The target is thioredoxin from Bacillales.

Target sequence: METWTREQWETVMHDSSKALFYLYTPICGTCMVASKMMEVIHAMRKSIPMGKADLNYIEDLAVDYQIESVPCLLIAEDGVIKEKIYAFQSVPHLLEKIG

Starting antibody Fv, numbered sequentially along each chain: VH: QVQLQESGAELVRPGASVKLSCKASGYTFTRHTMNWVKQRPGQGLEWIGNIIIVIDMVNYNQKFKDKATLTVDKSSNTAYIQLSSPTSEDSAVYYCTRQDGYIFYWGQGTTLTVSA VL: DIQLTQSPALMSASPGEKVTMTCSASSSVSDSYWYQQKPRSSPKPWIYLTNKLESGVPARFSGSGSGTSYSLTISSMEAEDAATYYCQQQSSDPPTFGGGTKLELK

Modelled complex:
Amino acid sequence: METWTREQWETVMHDSSKALFYLYTPICGTCMVASKMMEVIHAMRKSIPMGKADLNYIEDLAVDYQIESVPCLLIAEDGVIKEKIYAFQSVPHLLEKIG
Amino acid sequence: QVQLQESGAELVRPGASVKLSCKASGYTFTRHTMNWVKQRPGQGLEWIGNIIIVIDMVNYNQKFKDKATLTVDKSSNTAYIQLSSPTSEDSAVYYCTRQDGYIFYWGQGTTLTVSA
Amino acid sequence: DIQLTQSPALMSASPGEKVTMTCSASSSVSDSYWYQQKPRSSPKPWIYLTNKLESGVPARFSGSGSGTSYSLTISSMEAEDAATYYCQQQSSDPPTFGGGTKLELK
Repeated sequence: METWTREQWETVMHDSSKALFYLYTPICGTCMVASKMMEVIHAMRKSIPMGKADLNYIEDLAVDYQIESVPCLLIAEDGVIKEKIYAFQSVPHLLEKIG
Repeated sequence: QVQLQESGAELVRPGASVKLSCKASGYTFTRHTMNWVKQRPGQGLEWIGNIIIVIDMVNYNQKFKDKATLTVDKSSNTAYIQLSSPTSEDSAVYYCTRQDGYIFYWGQGTTLTVSA
Repeated sequence: DIQLTQSPALMSASPGEKVTMTCSASSSVSDSYWYQQKPRSSPKPWIYLTNKLESGVPARFSGSGSGTSYSLTISSMEAEDAATYYCQQQSSDPPTFGGGTKLELK
């Protein structure tokens, strides 16, 4: 799963019917499990553009998008954020939210 | 002024690979998805695939995945479609489209004729 | 793939007549998009997000619909409106187009 800049995320979100942005930090204990879940989802939904970012390098996004914690999955549909997921739970749960 | 300049009409023999081009100007090339669409008389419009240029992601309609190869050259703001092993079924007008949200803005099209 | 069926395939209208054409989807879509194409020309964006007119599109055009049923309406036909109109969906991959409605001036 590729690392995106904020500009890349916003460009993809604008032109895509669905797009995912996974936000993490290296010192986040729960992010290791979340990252593995996201790799599984990436393999299962190859037609959905997905990227990730270390939130420490895009703090403007955290403020502007009101990101409360990491891990966080942003689900965009039709150019808008549909959902911000903080409790990943399981791959089946995430797939149900993604569609 | 936003422009998509597609390559000129092509006449090819069956089996001779062909590469059509679409040169973009008047906007930031990487900030918009580029699509390719096929139009045959009586067959309507078919989406072939796209490139999400900012992330180098290529998507294909399953119908065309073994027919078309989509590429871009960011240094020249040019998108390409290469058609492998053309047959008469590939004779059509091929459009590139710049996407802005869900709206397609179309080039003038390139007519490809595959001779019998 | 979501199939879009446009009806009628061919129609004609006299100046001043109300024109309505339809686009039926094989399963629910979020929005319809419409393109106008005249002979020897590329398609032009016409209506987006079901009911929003592209810049330069005359106010006599409107779009409506939801779910599986969408329409394009011309309140009063003008000669310049003779064209082929294509509906499109992008809710499900791949994006698909309807077969077109050819509108002729009577």

All structures and binding effects described here are predicted by computation; none has been measured in a laboratory.

The predicted outcome of VH Q99T is a large loss of binding to the target. In the starting design, Q99 of CDR-H3 lies against target D15 and hydrogen bonds to its backbone. With threonine, the complex has no reliable pose. Threonine is polar too, but shorter and branched, so it probably cannot reach the same backbone. The starting sequence remains the working design.

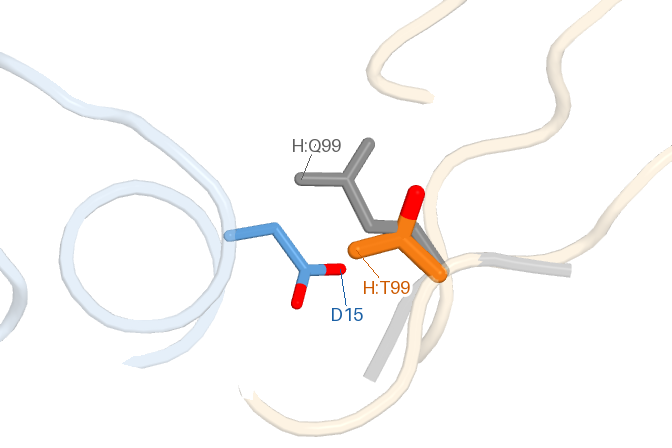
VH Q99T near target D15, with the variant overlaid on the earlier pose, the old side chain gray, the new one orange and the target blue. Here and below, any dashes link polar atoms that lie close in one sampled model; the text goes by what most predictions agree on, which may be fewer bonds.

With VH D100G, predicted binding goes down sharply. This CDR-H3 aspartate hydrogen bonds to target H14 but also sits close to the like charge of target D15. Glycine removes both interactions and makes the loop more flexible, and the model no longer places the antibody with confidence. Any relief from repulsion seems to be outweighed by the lost bond or the looser loop. D100 stays.

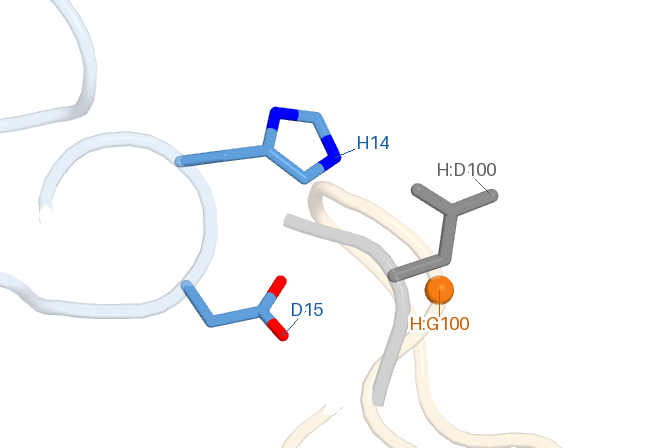
VH D100G, overlaid on the earlier pose, with target H14 and D15.

VH N59Y is likely a major setback. N59 in CDR-H2 only grazes target S47, yet tyrosine here leaves the binding mode uncertain. So faint a contact does not explain the result, although the large ring may crowd the target or the neighboring antibody residues. The mutation is dropped.

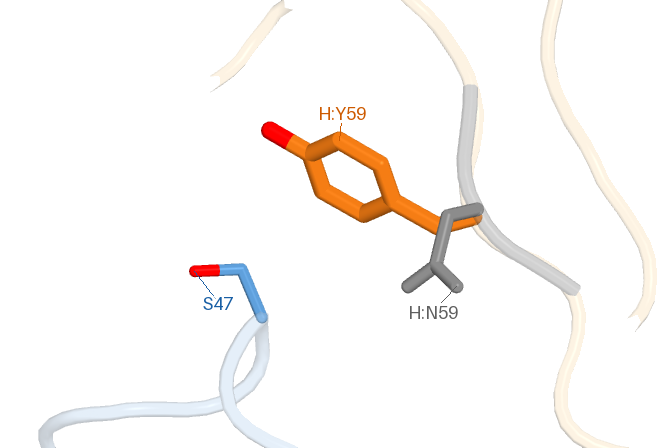
VH N59Y beside target S47.

The predicted outcome of VH Y102W together with VL Q90G is a gain in binding. Y102 in CDR-H3 rests on target S16, S17 and D78 and hydrogen bonds to D78, including its backbone. Tryptophan gives up the D78 interactions and keeps the packing on S16 and S17. In CDR-L3, Q90 brushes target S17, while G90 brushes both S17 and D78. Elsewhere, VL D93 gains a hydrogen bond to target S17, and VH D100 is no longer close to the charge of target D15.

A broader ring and a smaller light-chain residue may let the loops settle more comfortably, but the credit cannot be divided between them. Both mutations enter the working design.

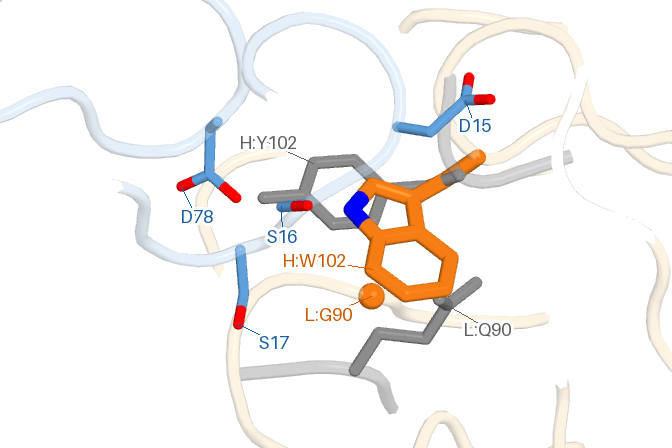
VH Y102W and VL Q90G with target D15, S16, S17 and D78.

Predicted binding goes up with VH M57F. Methionine at this CDR-H2 position lies on the target loop at S47 and P49, and phenylalanine covers the same residues. A flat, rigid ring often stacks well against proline and has less flexibility to lose than methionine, which may account for the gain. It comes despite the loss of a backbone hydrogen bond between VH T33 and target D15. F57 is carried forward.

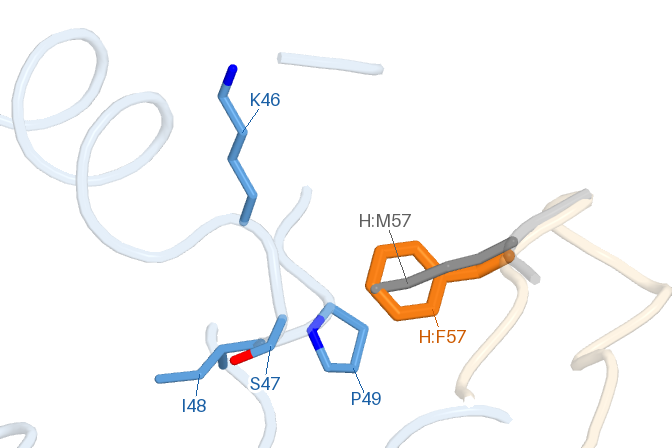
VH M57F with target K46, S47, I48 and P49.

The pairing of VH W102Y and VL S91V is likely a large setback. The restored tyrosine packs on target S16 and S17 as tryptophan does, adds D78, and hydrogen bonds to the S16 backbone. Valine in CDR-L3, like the serine before it, only skims target S17 and D78. VH T33 recovers its backbone bond to target D15 and VH I52 picks up target P49, while VL D93 loses its bond to target S17.

These mostly added contacts do not explain the decline. The smaller ring, the branched valine or both could be responsible, and neither is kept.

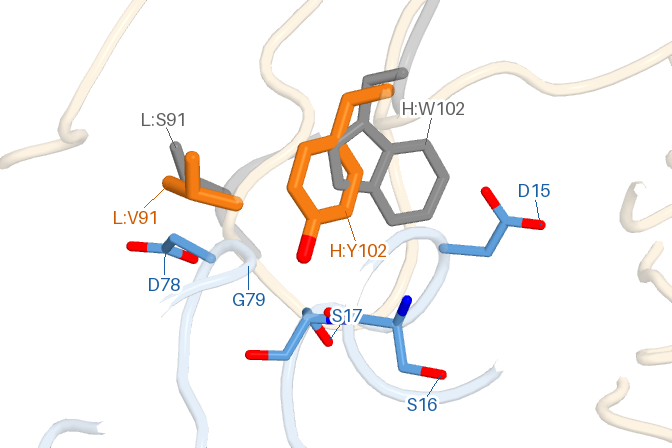
VH W102Y and VL S91V with target D15, S16, S17, D78 and G79.

The computed outcome of VH I55V is a gain in binding. In the working design, this CDR-H2 isoleucine nestles against target W4 and the helix residues Q8 and V12. Valine touches the same residues, so the contacts alone do not show why it does better. It keeps the branched, hydrophobic shape with one carbon fewer, which may suit a tight space. V55 joins the working design.

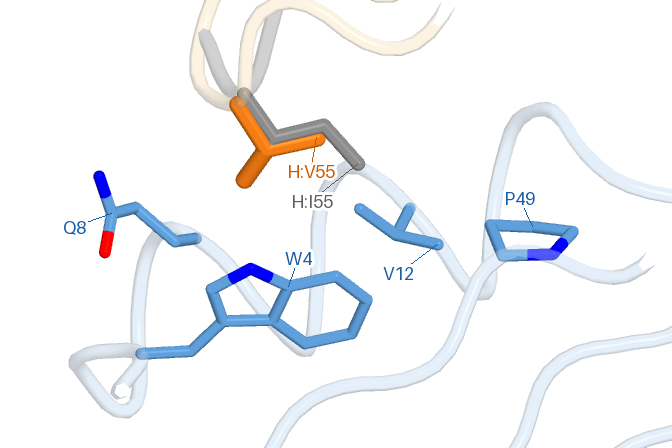
VH I55V with target W4, Q8, V12 and P49.

When VH W102K is combined with VH F104L, modelled binding falls steeply. Lysine hydrogen bonds to the backbone of target S16 but loses the packing that tryptophan makes on S16 and S17. VH G101 also loses its backbone bond to target D15. Neither phenylalanine nor leucine at 104 touches the target consistently, so any effect there is probably through the shape of CDR-H3. A thin, charged chain looks a poor substitute for a broad ring, though the two mutations cannot be separated. Both are discarded.

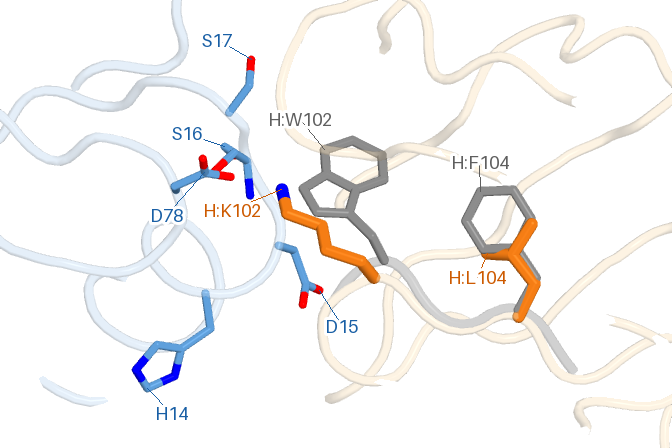
VH W102K and F104L with target H14, D15, S16, S17 and D78.

VH V55L with VH Q99R is likely a severe setback. The pair disturbs both the packing of V55 on target W4, Q8 and V12 and the hold of Q99 on target D15, and no dependable pose emerges. Arginine might seem a natural partner for aspartate, but glutamine bonds to the backbone of D15, a job that may depend more on geometry than on charge. Leucine may also be too bulky at 55. The working design is unchanged.

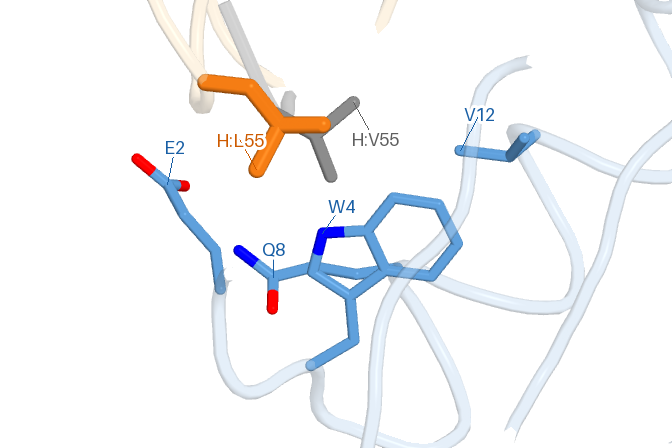
VH V55L, overlaid on the earlier pose, with target E2, W4, Q8 and V12.

The predicted outcome of VL S91Y is no real change in binding. Serine makes only glancing contact with target S17 and D78, whereas tyrosine packs against D78. There is evidently room for a ring in this part of CDR-L3, but covering a charged loop residue may cost about as much in displaced water as it returns. The working design keeps S91.

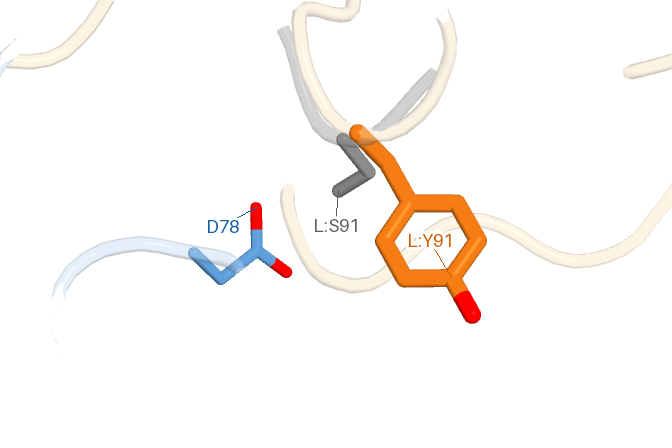
VL S91Y beside target D78.

With VL G90S, computed binding drops substantially. Both residues lie at the fringe of target S17 and D78, so direct contacts offer no explanation. Glycine may permit a backbone shape or close packing within the antibody that even serine disrupts. This suggests that G90 matters in the working design, although it does not measure glycine's share of the earlier paired gain. G90 is retained.

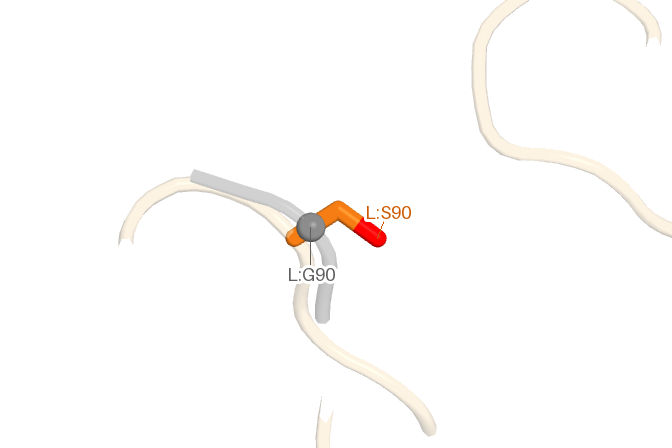
VL G90S, with no target residue near enough to be drawn.

VH I52W is likely a serious setback. In the working design, I52 of CDR-H2 makes a compact hydrophobic contact with V12 on the target helix. Tryptophan yields no trustworthy pose. Its double ring is probably too large for the space and could hold the rest of the loop away from the target. I52 stays.

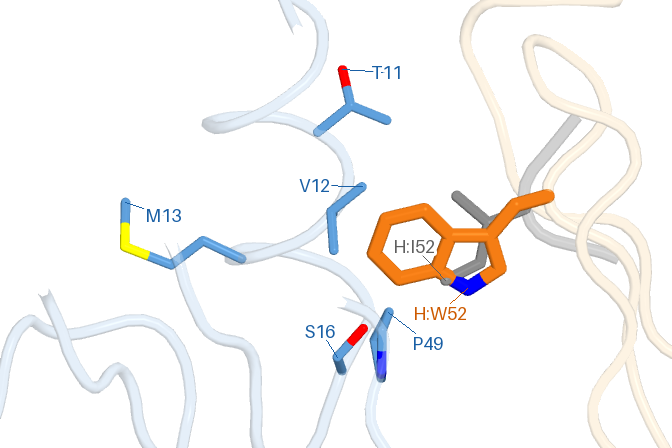
VH I52W, overlaid on the earlier pose, with target T11, V12, M13, S16 and P49.

The modelled outcome of VH I52V plus VH F57P is a large loss of binding. Before the change, I52 meets target V12, and F57 now spans target S47, I48 and P49. Afterwards the antibody's placement is uncertain. Valine shortens one hydrophobic contact, while proline removes the aromatic ring and constrains the CDR-H2 backbone. Either could do the damage, and neither is adopted.

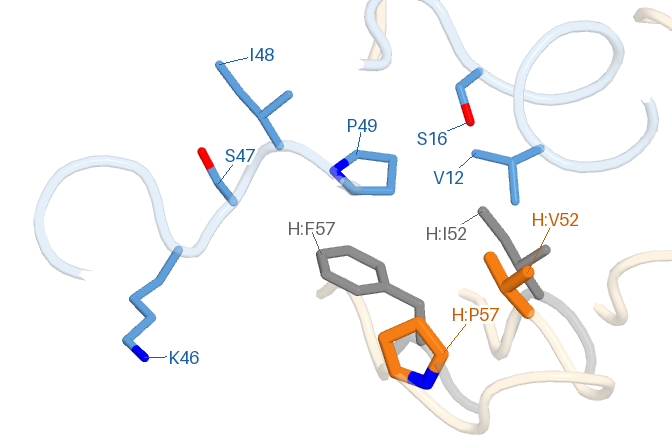
VH I52V and F57P, overlaid on the earlier pose, with target V12, S16, K46, S47, I48 and P49.

Predicted binding goes far down with VH Q99Y and VL D93E. The variant replaces the glutamine that bonds to the backbone of target D15 and lengthens a CDR-L3 aspartate that by now only brushes target S17. It has no well-defined pose. Tyrosine may be too stiff and bulky to stand in for glutamine, in line with the other losses involving 99, but the glutamate could contribute as well. Both are set aside.

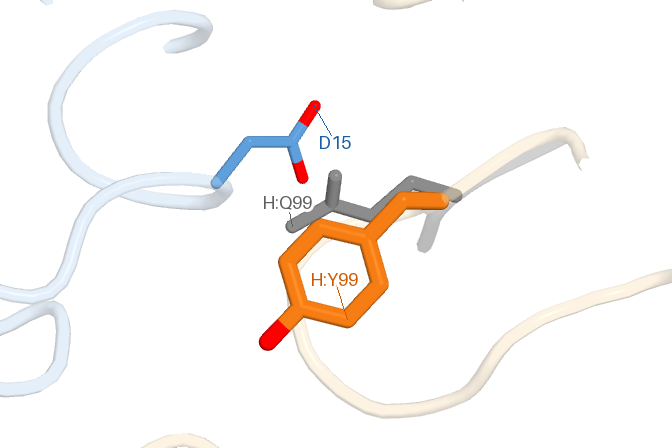
VH Q99Y, overlaid on the earlier pose, with target D15.

VH I52V alongside VL G90Y is likely a major setback. Valine trims the side chain resting on target V12, and tyrosine puts a large ring where glycine lies just at the edge of target S17 and D78. The model finds no convincing arrangement. Since even serine is poorly tolerated at VL 90, tyrosine could be enough to explain this, leaving the effect of I52V itself unresolved. Neither mutation is carried forward.

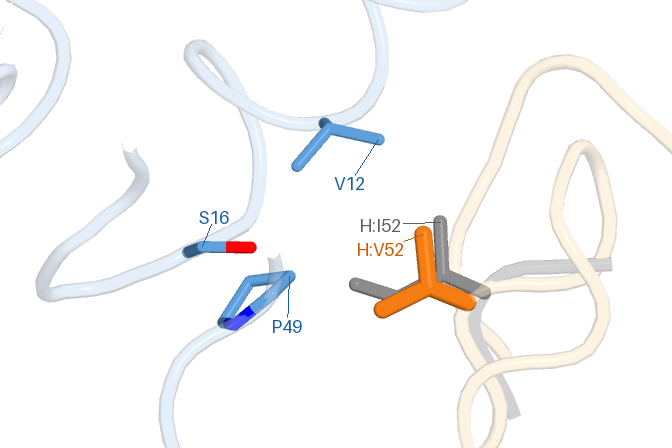
VH I52V with target V12, S16 and P49.

The predicted outcome of VH V55W is a heavy loss of binding. Valine fits against target W4, Q8 and V12, whereas tryptophan leaves the complex without a settled pose. Together with the advantage of valine over isoleucine, this points to a small hydrophobic recess in which extra bulk obstructs the fit. V55 remains.

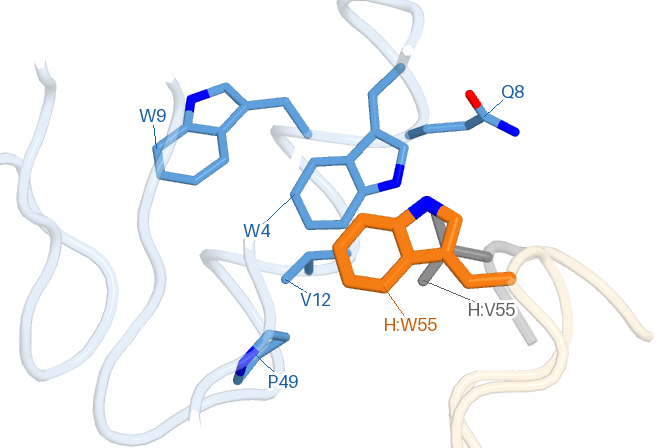
VH V55W, overlaid on the earlier pose, with target W4, Q8, W9, V12 and P49.

With VH I52L and VH V55L together, expected binding declines sharply. I52 and V55 both lean on target V12, with V55 also meeting W4 and Q8, and the double leucine variant cannot be placed reliably. Leucine preserves the hydrophobic character but branches farther from the backbone, and at 55 it adds volume. Shape therefore seems to matter here, though neither mutation is isolated. The working design stands.

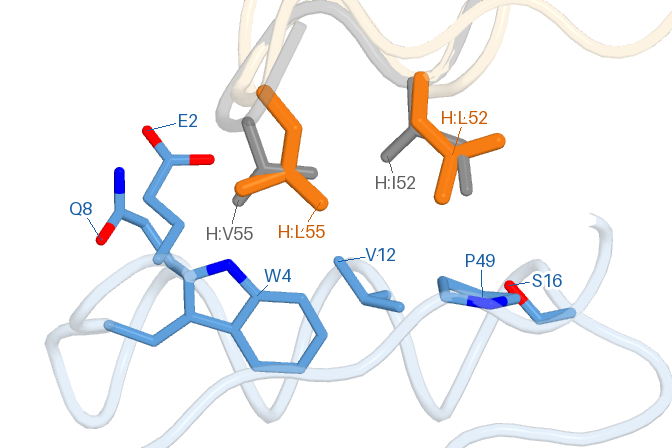
VH V55L and I52L with target E2, W4, Q8, V12, S16 and P49.

The best design overall carries VH I55V, M57F and Y102W with VL Q90G. It is predicted to bind far better than the starting design, and its interface is modelled with confidence.

Final sequence: VH: QVQLQESGAELVRPGASVKLSCKASGYTFTRHTMNWVKQRPGQGLEWIGNIIIVVDFVNYNQKFKDKATLTVDKSSNTAYIQLSSPTSEDSAVYYCTRQDGWIFYWGQGTTLTVSA VL: DIQLTQSPALMSASPGEKVTMTCSASSSVSDSYWYQQKPRSSPKPWIYLTNKLESGVPARFSGSGSGTSYSLTISSMEAEDAATYYCQQGSSDPPTFGGGTKLELK

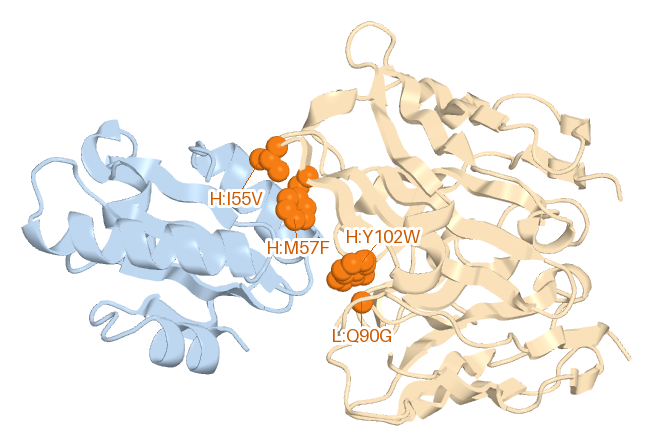
The whole final complex, with the target pale blue, the antibody pale orange and the side chains that differ from the start as orange spheres.

Against this target, the predictions favor an interface carried mainly by the heavy chain. CDR-H2 supplies closely fitted hydrophobic side chains: isoleucine at VH 52 on target V12, valine at VH 54 on Q8 and T11, valine at VH 55 among W4, Q8 and V12, and phenylalanine at VH 57 across S47 to P49.

CDR-H3 supplies polar contacts at the end of the target helix. VH Q99 bonds to the backbone of D15, VH D100 bonds to H14, and the backbone of VH G101 bonds to both. Beside them, the preferred combination is tryptophan at VH 102, lying on target S16 and S17, with glycine at VL 90. Further support comes from VH R31 forming a salt bridge with target E7, VH T33 bonding to D15 and VL S30 bonding to D78, though these positions are not varied.

The predictions argue against bulky rings at VH 52, 55 and 59, replacing VH Q99, stripping the side chain from VH D100, or filling VL 90. Extra packing on target D78 from VL 91 brings no clear benefit. What they favor is a side chain sized to its site, with the hydrogen bonds around target H14 and D15 preserved.